# Point mutations in a minibinder against an E. coli 3'-5' exonuclease

Target, a 3'-5' exonuclease from Escherichia coli, possibly a single domain: PQAGGEEGVEPEIKLCTSEYEEACKVADWLEKRYSICGHWNDMAVLCPTAFSVKELKEIMTQREIPFDTCFDKEEKRRYSRNKNMVHLLTYQSSKGLEFPYVAVVNASFVHSGVKDESEVIPVLYVAFTRATRELLVTCYRENSIRRHLEDFV

Starting design, a 66-residue minibinder: NAIREALKKEFEEEIANAGGDTAVLIRIIMELVRITLRELRKEEQKRNKDDDDDDEDEEKKKKKKK

Predicted structure:
């Protein structure tokens, strides 16, 4: 595309086949950014629910990628960017925060109470706009959201 | 900041006009995100370039005084 030639400016979309593959690709992405900037606390991973990142937490622990969770109001109130840790947040708890490097994971997730998949798009917009330098978007669930994200791979 | 808030308001208007079409909505958010990241990168590069230009301008002044 003619819009940009600079690496890391365009949002990056990675389509995965499983939660495990997604976790591995996200960890790879975080480690690559760490190798460039030398610290973890400019990085955030945003997920649809607190329970949707079990595989990711396990992989990050195995790879010694330190992380802190900021899933509820109490954790968000105590949030500190000074901790040299990757910040794990939900799409909702990320409101009002910004990070240079953001990975929005499980982006095609649609919870059972949603009648129309388009209803989650405003929430994704909030999550995507938390990034100020680089954005990674990953998904593994097969649905229309994933199919439309494929256009931006 | 003000740029992000302005784009958010435009996005909210486009959502209302899109009528719930997932493909249209995703295209809109991807475009707005891309524009936002590019603008933020331009501001960062402009700040760095202004610092370099000031140094170059000072050097050019020294050369002119020769």
């Amino acid at each position: 595309p003619q819009a940009g030639g600079e690496e890391g400016v365009e949002p990056e979309i990675k389509l995965c086949t499983s939660e495990y593959e997604e976790a591995c690709k996200v960890a790879d992405w975080l480690e690559k950014r760490y190798s460039i900037c030398g610290h973890w606390n400019d990085m955030a991973v945003l997920c649809p629910t607190a329970f949707s990142v079990k595989e990711l937490k396990e992989i990050m622990t195995q790879r010694e990628i330190p992380f802190d969770t900021c899933f509820d109001k109490e954790e968000k109130r105590r949030y500190s960017r000074n901790k040299n840790m990757v910040h794990l947040l939900t799409y909702q708890s990320s409101k009002g925060l910004e990070f240079p490097y953001v990975a929005v994971v499980n982006a095609s997730f649609v919870h059972s109470g949603v009648k129309d998949e388009s209803e989650v798009i405003p929430v994704l917009y909030v999550a995507f706009t938390r990034a100020t330098r680089e954005l990674l978007v990953t998904c593994y669930r097969e649905n229309s959201i994933r199919r439309h994200l494929e256009d931006f791979v | 900041n003000a740029i992000r808030e302005a784009l958010k308001k435009e996005f909210e208007e486009e959502i209302a006009n899109a009528g719930g079409d997932t493909a249209v909505l995703i295209r809109i958010i991807m475009e707005l995100v891309r524009i936002t990241l590019r603008e933020l990168r331009k501001e960062e590069q402009k700040r760095n370039k202004d610092d370099d230009d000031d140094d170059e301008d000072e050097e050019k002044k020294k050369k002119k005084k020769k």

All structures and binding effects described here are computed rather than measured.

Helix 2 of the binder lies across the target's helical residues I121, Y125, F128, H148 and F152, and continues over loops containing V9 to P11 and A131 to R133. Helix 1 meets the target near E98, P122 and Y125. Each mutant is compared with the parent sequence, the best design so far.

## E to R at position 44

Introducing R in place of E44 is predicted to leave binding intact. This helix 2 residue gives up a salt bridge with the target's R133. The arginine instead rests against R133 and hydrogen-bonds to the backbone of T132, which may offset the charge repulsion. The parent sequence stays.

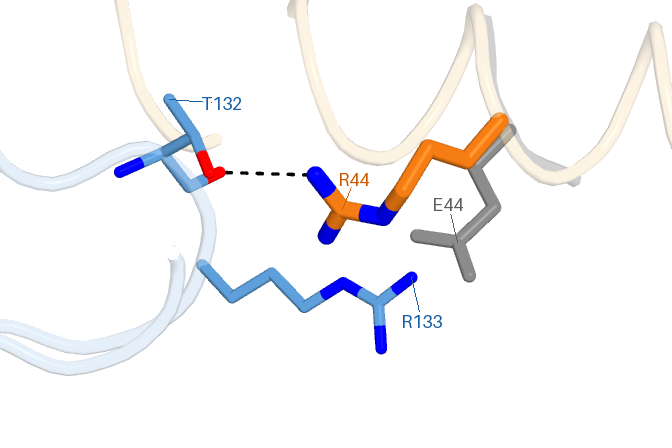
E to R at position 44, with the old side chain gray, the new one orange, and the target's T132 and R133 blue. These views use one predicted model apiece and draw its polar contacts as dashes; the discussion ignores those that don't recur across predictions.

## F to V at position 11

The binder with V at position 11 matches the parent sequence in predicted binding. On helix 1, F11 touches the target's P122 and Y125, while valine reaches only Y125. A smaller nonpolar group seems sufficient, but with no gain, F11 remains.

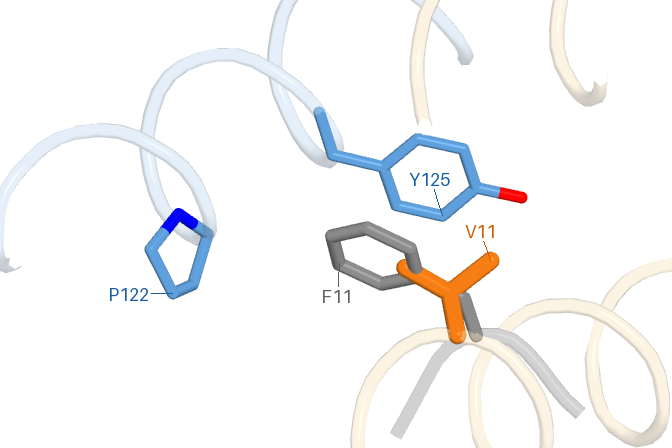
F to V at position 11, beside the target's P122 and Y125.

## M to E at position 30

Once M30 becomes E, the predicted interaction is severely undermined. From the middle of helix 2, methionine nestles among the target's P11, I13, F128 and F152. The mutant cannot be placed reliably on the target, probably because burying a carboxylate among nonpolar groups is costly. It is discarded.

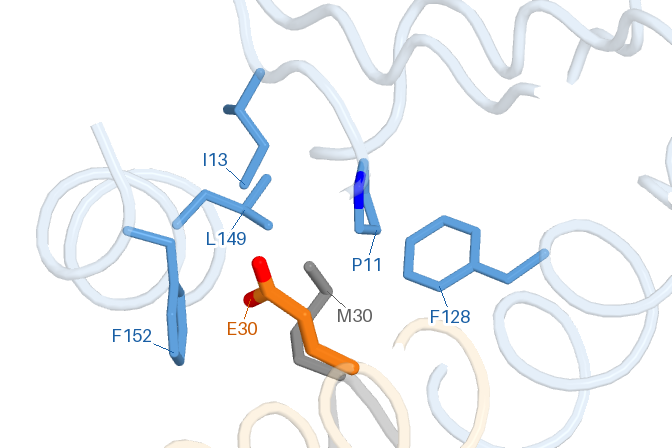
M to E at position 30, with the target's P11, I13, F128, L149 and F152.

## R to S at position 4

Modelling R to S at position 4 gives essentially unaltered binding. R4, on helix 1, forms a salt bridge with the target's E98 and a hydrogen bond to the T129 backbone, but also lies near the positive R130. Serine makes no lasting contact, suggesting that these interactions add little on balance. R4 stays.

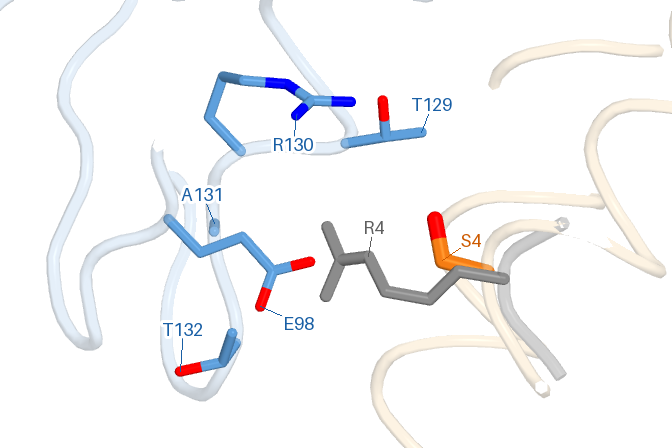
R to S at position 4, near the target's E98, T129 and R130.

## T to S at position 22

Replacing T22 with S is expected to leave binding intact. Threonine, early in helix 2, leans on the target's H148. Serine hydrogen-bonds to H148 and touches S118, while the binder's F11 and I15 lose touch with the target's P122. The changes appear to balance, and T22 is retained.

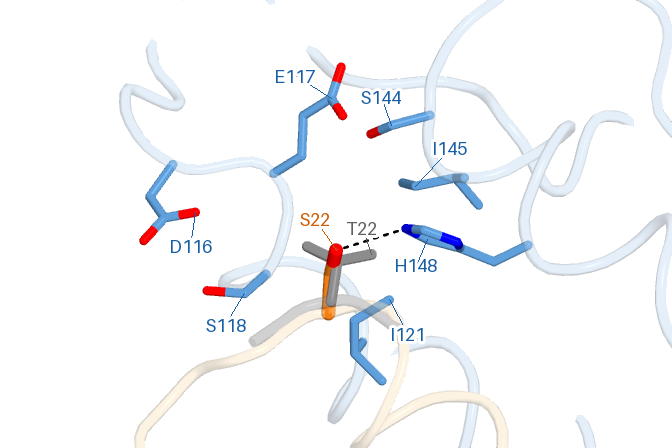
T to S at position 22, with target residues including S118, I121 and H148.

## R to Q at position 4

The binder with Q at position 4 is computed to match the parent sequence. Glutamine is longer than serine, yet it too fails to replace the arginine's bonds to the target's E98 and T129. Positive charge looks optional here, and the mutation is not adopted.

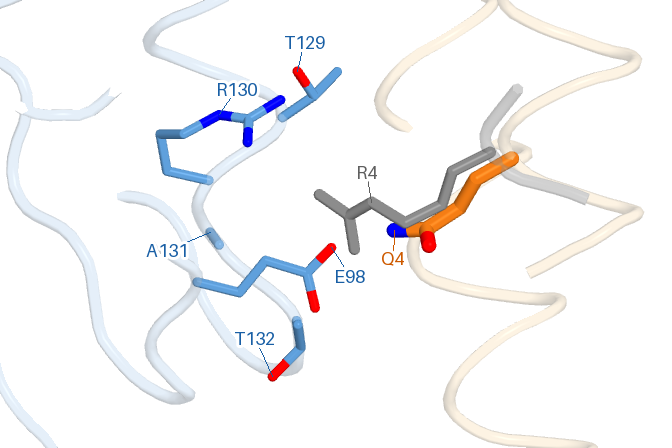
R to Q at position 4, near the target's E98, T129 and R130.

## Q to K at position 45

Once Q45 becomes K, the modelled interaction is preserved. This helix 2 position goes from having no stable partner to forming a salt bridge with the target's E6. Water competes for such charged groups, which may explain the lack of benefit. Q45 remains.

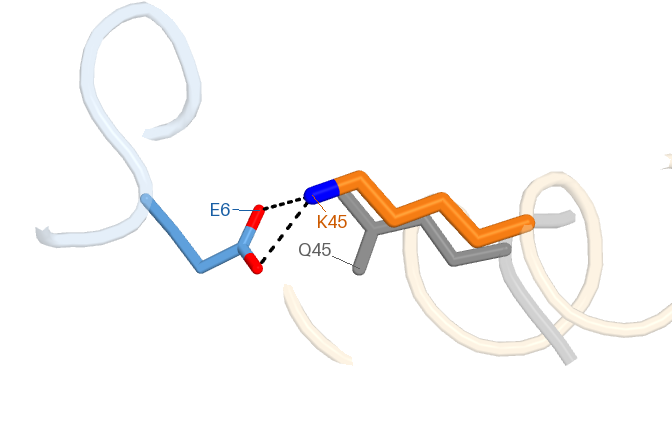
Q to K at position 45, beside the target's E6.

## R to K at position 4

The prediction for R to K at position 4 is unaltered binding. Lysine keeps both the salt bridge with the target's E98 and the hydrogen bond to T129. It fares like serine and glutamine, which keep neither, so these bonds seem dispensable. The parent sequence stands.

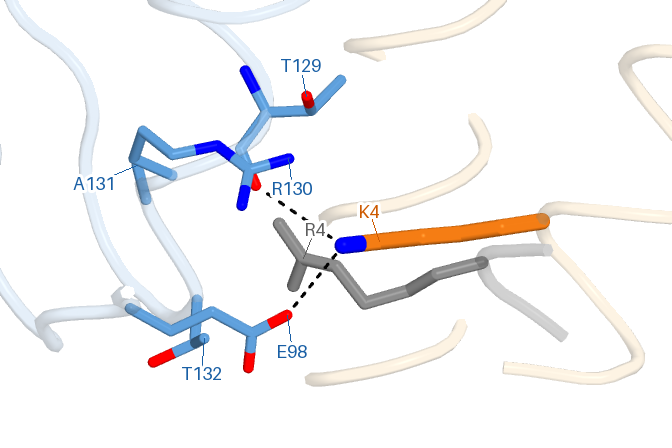
R to K at position 4, near the target's E98, T129 and R130.

## I to L at position 29

Introducing L in place of I29 should leave predicted binding intact. Isoleucine on helix 2 fits against the target's I121, Y125 and F128, and leucine also reaches L124. Either isomer apparently covers this nonpolar surface adequately. I29 stays.

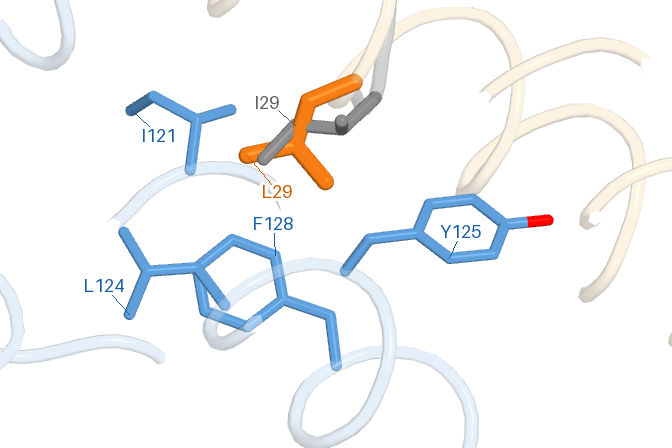
I to L at position 29, against the target's I121, L124, Y125 and F128.

## L to F at position 37

The binder with F at position 37 is predicted to outbind the parent sequence. Leucine on helix 2 contacts the target's P11, A131, T132 and R133. Phenylalanine leaves P11, keeps the others, and extends to V9 and the strand residues E134 and L135. The broad ring probably fills the space between these segments better. Elsewhere, the binder's F11 and T22 gain the target's I121, and I26 gains F152, while R4 loses its bonds to E98 and T129. This mutant becomes the parent sequence.

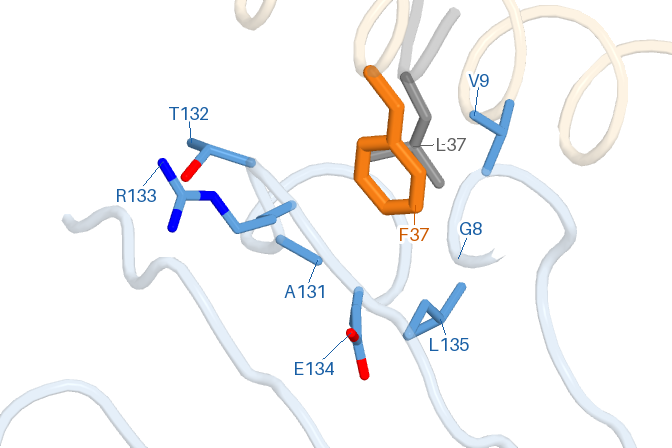
L to F at position 37, with the target's G8, V9 and A131 to L135.

## R to N at position 41

Once R41 becomes N, the computed interaction is preserved. In the new parent sequence, this helix 2 arginine only grazes the target's E7, G8 and V9, and asparagine similarly skims E6 to G8. Little seems to be at stake, and R41 is kept.

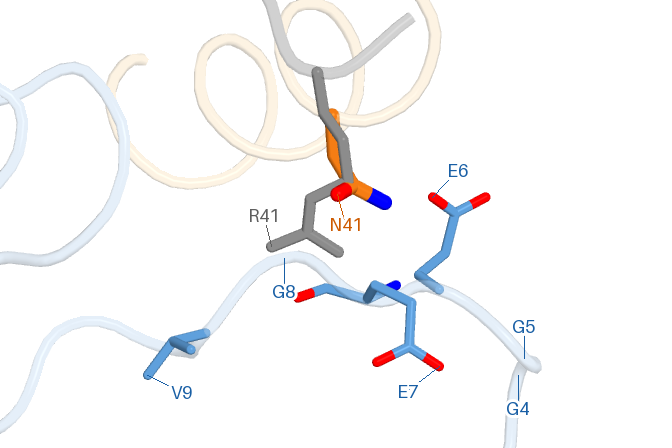
R to N at position 41, alongside the target's G4 to V9.

## L to M at position 32

Modelling L to M at position 32 gives impaired binding. Leucine on helix 2 sits against the target's Y125, whereas methionine merely brushes it. The binder's F11 also loses the target's I121, and the return of R4's bonds to E98 and T129 does not compensate. Branched leucine may support the aromatic ring better than a flexible chain does. L32 stays.

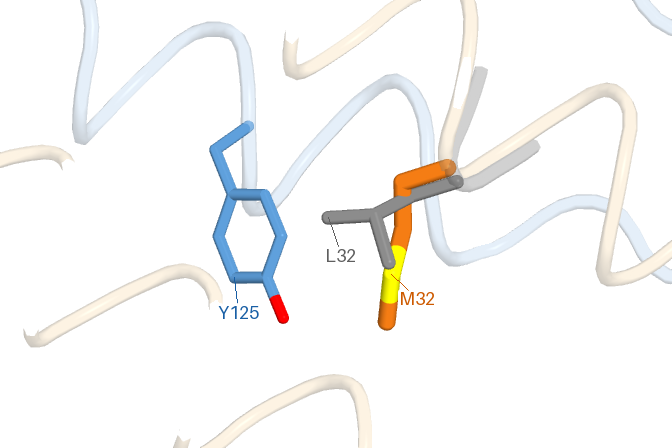
L to M at position 32, beside the target's Y125.

## L to N at position 40

Introducing N in place of L40 is predicted to raise binding. Leucine on helix 2 simply rests on the target's T132, while asparagine hydrogen-bonds to that residue's backbone. An amide plausibly suits a loop with available polar backbone atoms. The binder's R34 and R38 also gain contact with the target's V9, and R38 pairs with E6, although A23 loses H148 and M30 loses I13. The mutant, carrying F37 and N40, becomes the parent sequence.

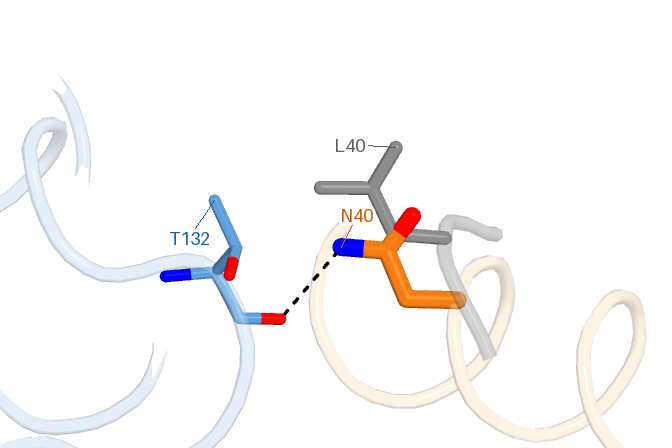
L to N at position 40, beside the target's T132.

## T to K at position 36

The binder with K at position 36 underperforms the parent sequence in predicted binding. Threonine on helix 2 hardly reaches the target's A131 and T132. Lysine contacts T132, forms a salt bridge with E98, and hydrogen-bonds to the T129 and A131 backbones. However, the binder's L32 loses the target's Y125, and R34 loses V9. That lost packing, or the cost of stripping water from the lysine, may outweigh the new bonds. T36 remains.

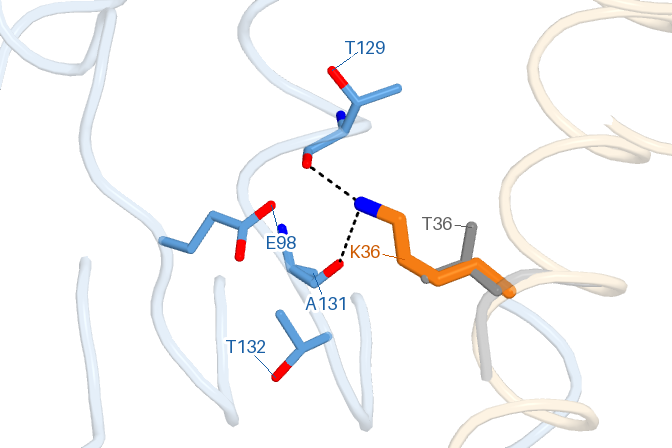
T to K at position 36, with the target's E98, T129, A131 and T132.

## T to P at position 22

Once T22 becomes P, the predicted interaction is preserved. Proline keeps the threonine's contacts with the target's I121 and H148 and adds S118. Proline is often tolerated at the start of a helix, and the earlier serine result also suggests a permissive position. T22 is retained.

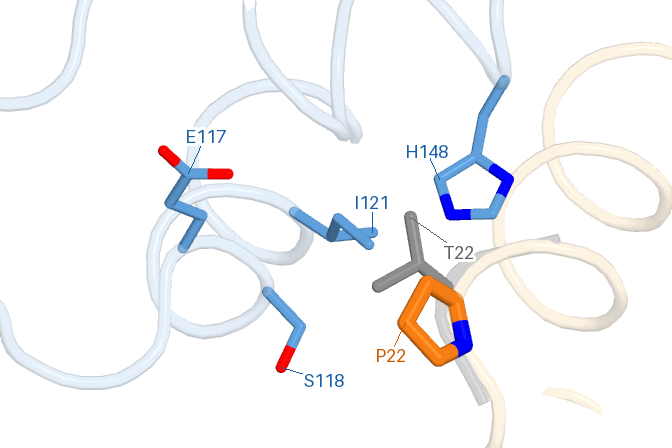
T to P at position 22, with the target's E117, S118, I121 and H148.

## M to N at position 30

The prediction for M to N at position 30 is greatly impaired binding. Methionine contacts the target's P11, F128 and F152, but with asparagine no dependable bound arrangement emerges. Since a neutral amide fares as poorly as glutamate, the likely problem is polarity and lost nonpolar packing rather than charge alone. M30 stays.

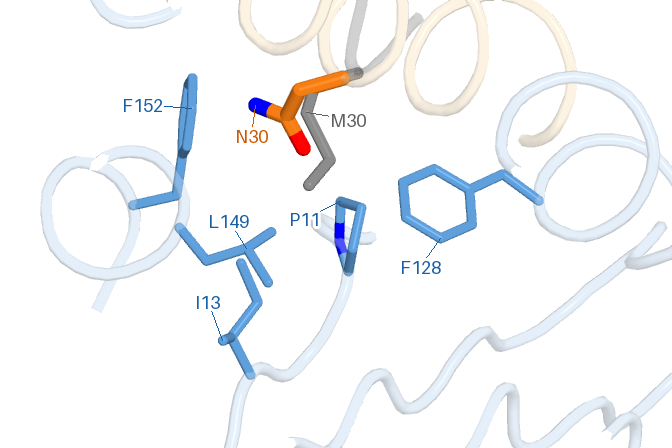
M to N at position 30, with the target's P11, I13, F128, L149 and F152.

## R to M at position 38

Replacing R38 with M is expected to leave binding intact. This helix 2 residue loses its salt bridge with the target's E6 but still touches V9. As at position 45, pairing with E6 seems to be worth little. R38 remains.

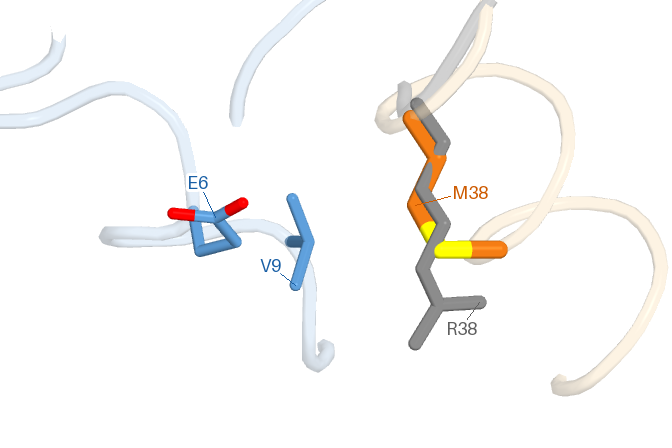
R to M at position 38, near the target's E6 and V9.

## F to R at position 11

The binder with R at position 11 falls far below the parent sequence in predicted binding. Phenylalanine lies against the target's I121 and Y125, while arginine holds no steady contact. Given that valine is tolerated in the starting design, the position appears to need nonpolar character more than an aromatic ring. F11 is kept.

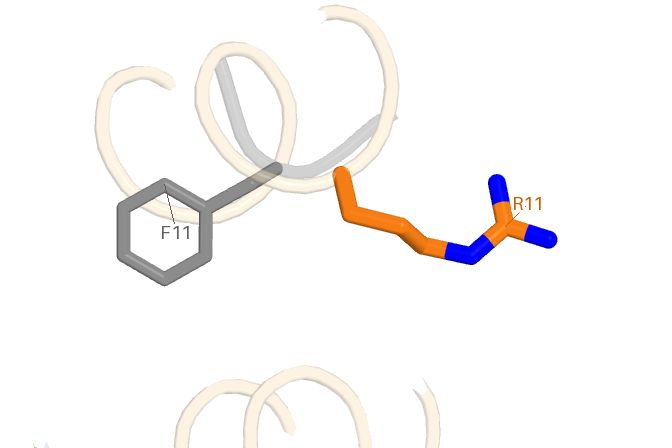
F to R at position 11, with the old binder overlaid on the new pose and no target residue close enough to draw.

## K to R at position 61

Once K61 becomes R, the modelled interaction is preserved. Neither side chain engages the target from this helix 3 position, and the charge is unchanged, which probably explains the neutral result. The parent sequence stays.

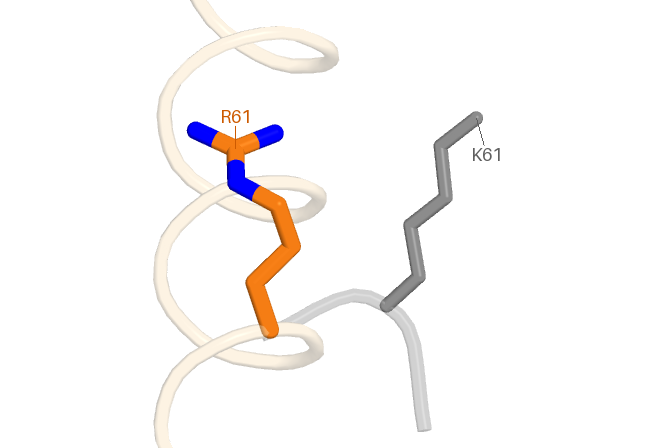
K to R at position 61, with the old binder overlaid on the new pose and no target residue close enough to draw.

## The best design

The best design carries L to F at position 37 and L to N at position 40: NAIREALKKEFEEEIANAGGDTAVLIRIIMELVRITFRENRKEEQKRNKDDDDDDEDEEKKKKKKK

Its predicted binding is far better than that of the starting design, and its interface is modelled with confidence.

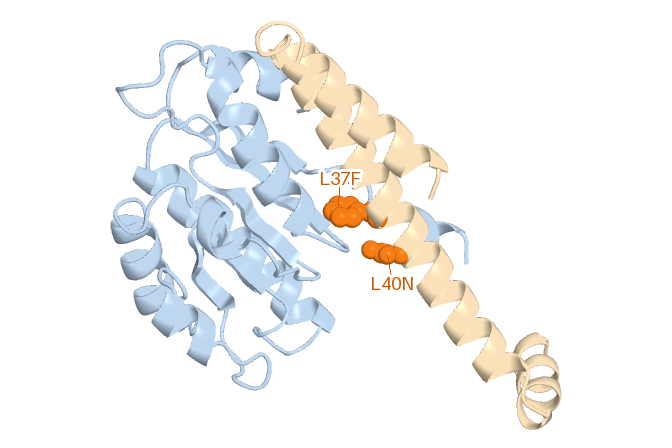
The final complex, with the target pale blue, the binder pale orange, and the side chains that differ from the start as orange spheres.

## What the predictions favor for this target

The predictions favor a nonpolar helix face across the target's I121, Y125, F128 and F152. On the binder, this means methionine at 30, a nonpolar side chain at 11, leucine rather than methionine at 32, and isoleucine or leucine at 29. The binder's L25, I26 and V33 complete this face, though their roles are untested.

Toward the target's loops, the predictions favor an aromatic ring at binder position 37, reaching V9 and A131 to L135, and an amide at 40 that hydrogen-bonds to the T132 backbone.

Binder positions 4, 22, 38, 41, 44, 45 and 61 tolerate the mutations tried, and making or breaking salt bridges among them barely shifts predicted binding. The changes to avoid are polar or charged residues at 30, arginine at 11, and lysine at 36, where added polar bonds come with lost packing nearby.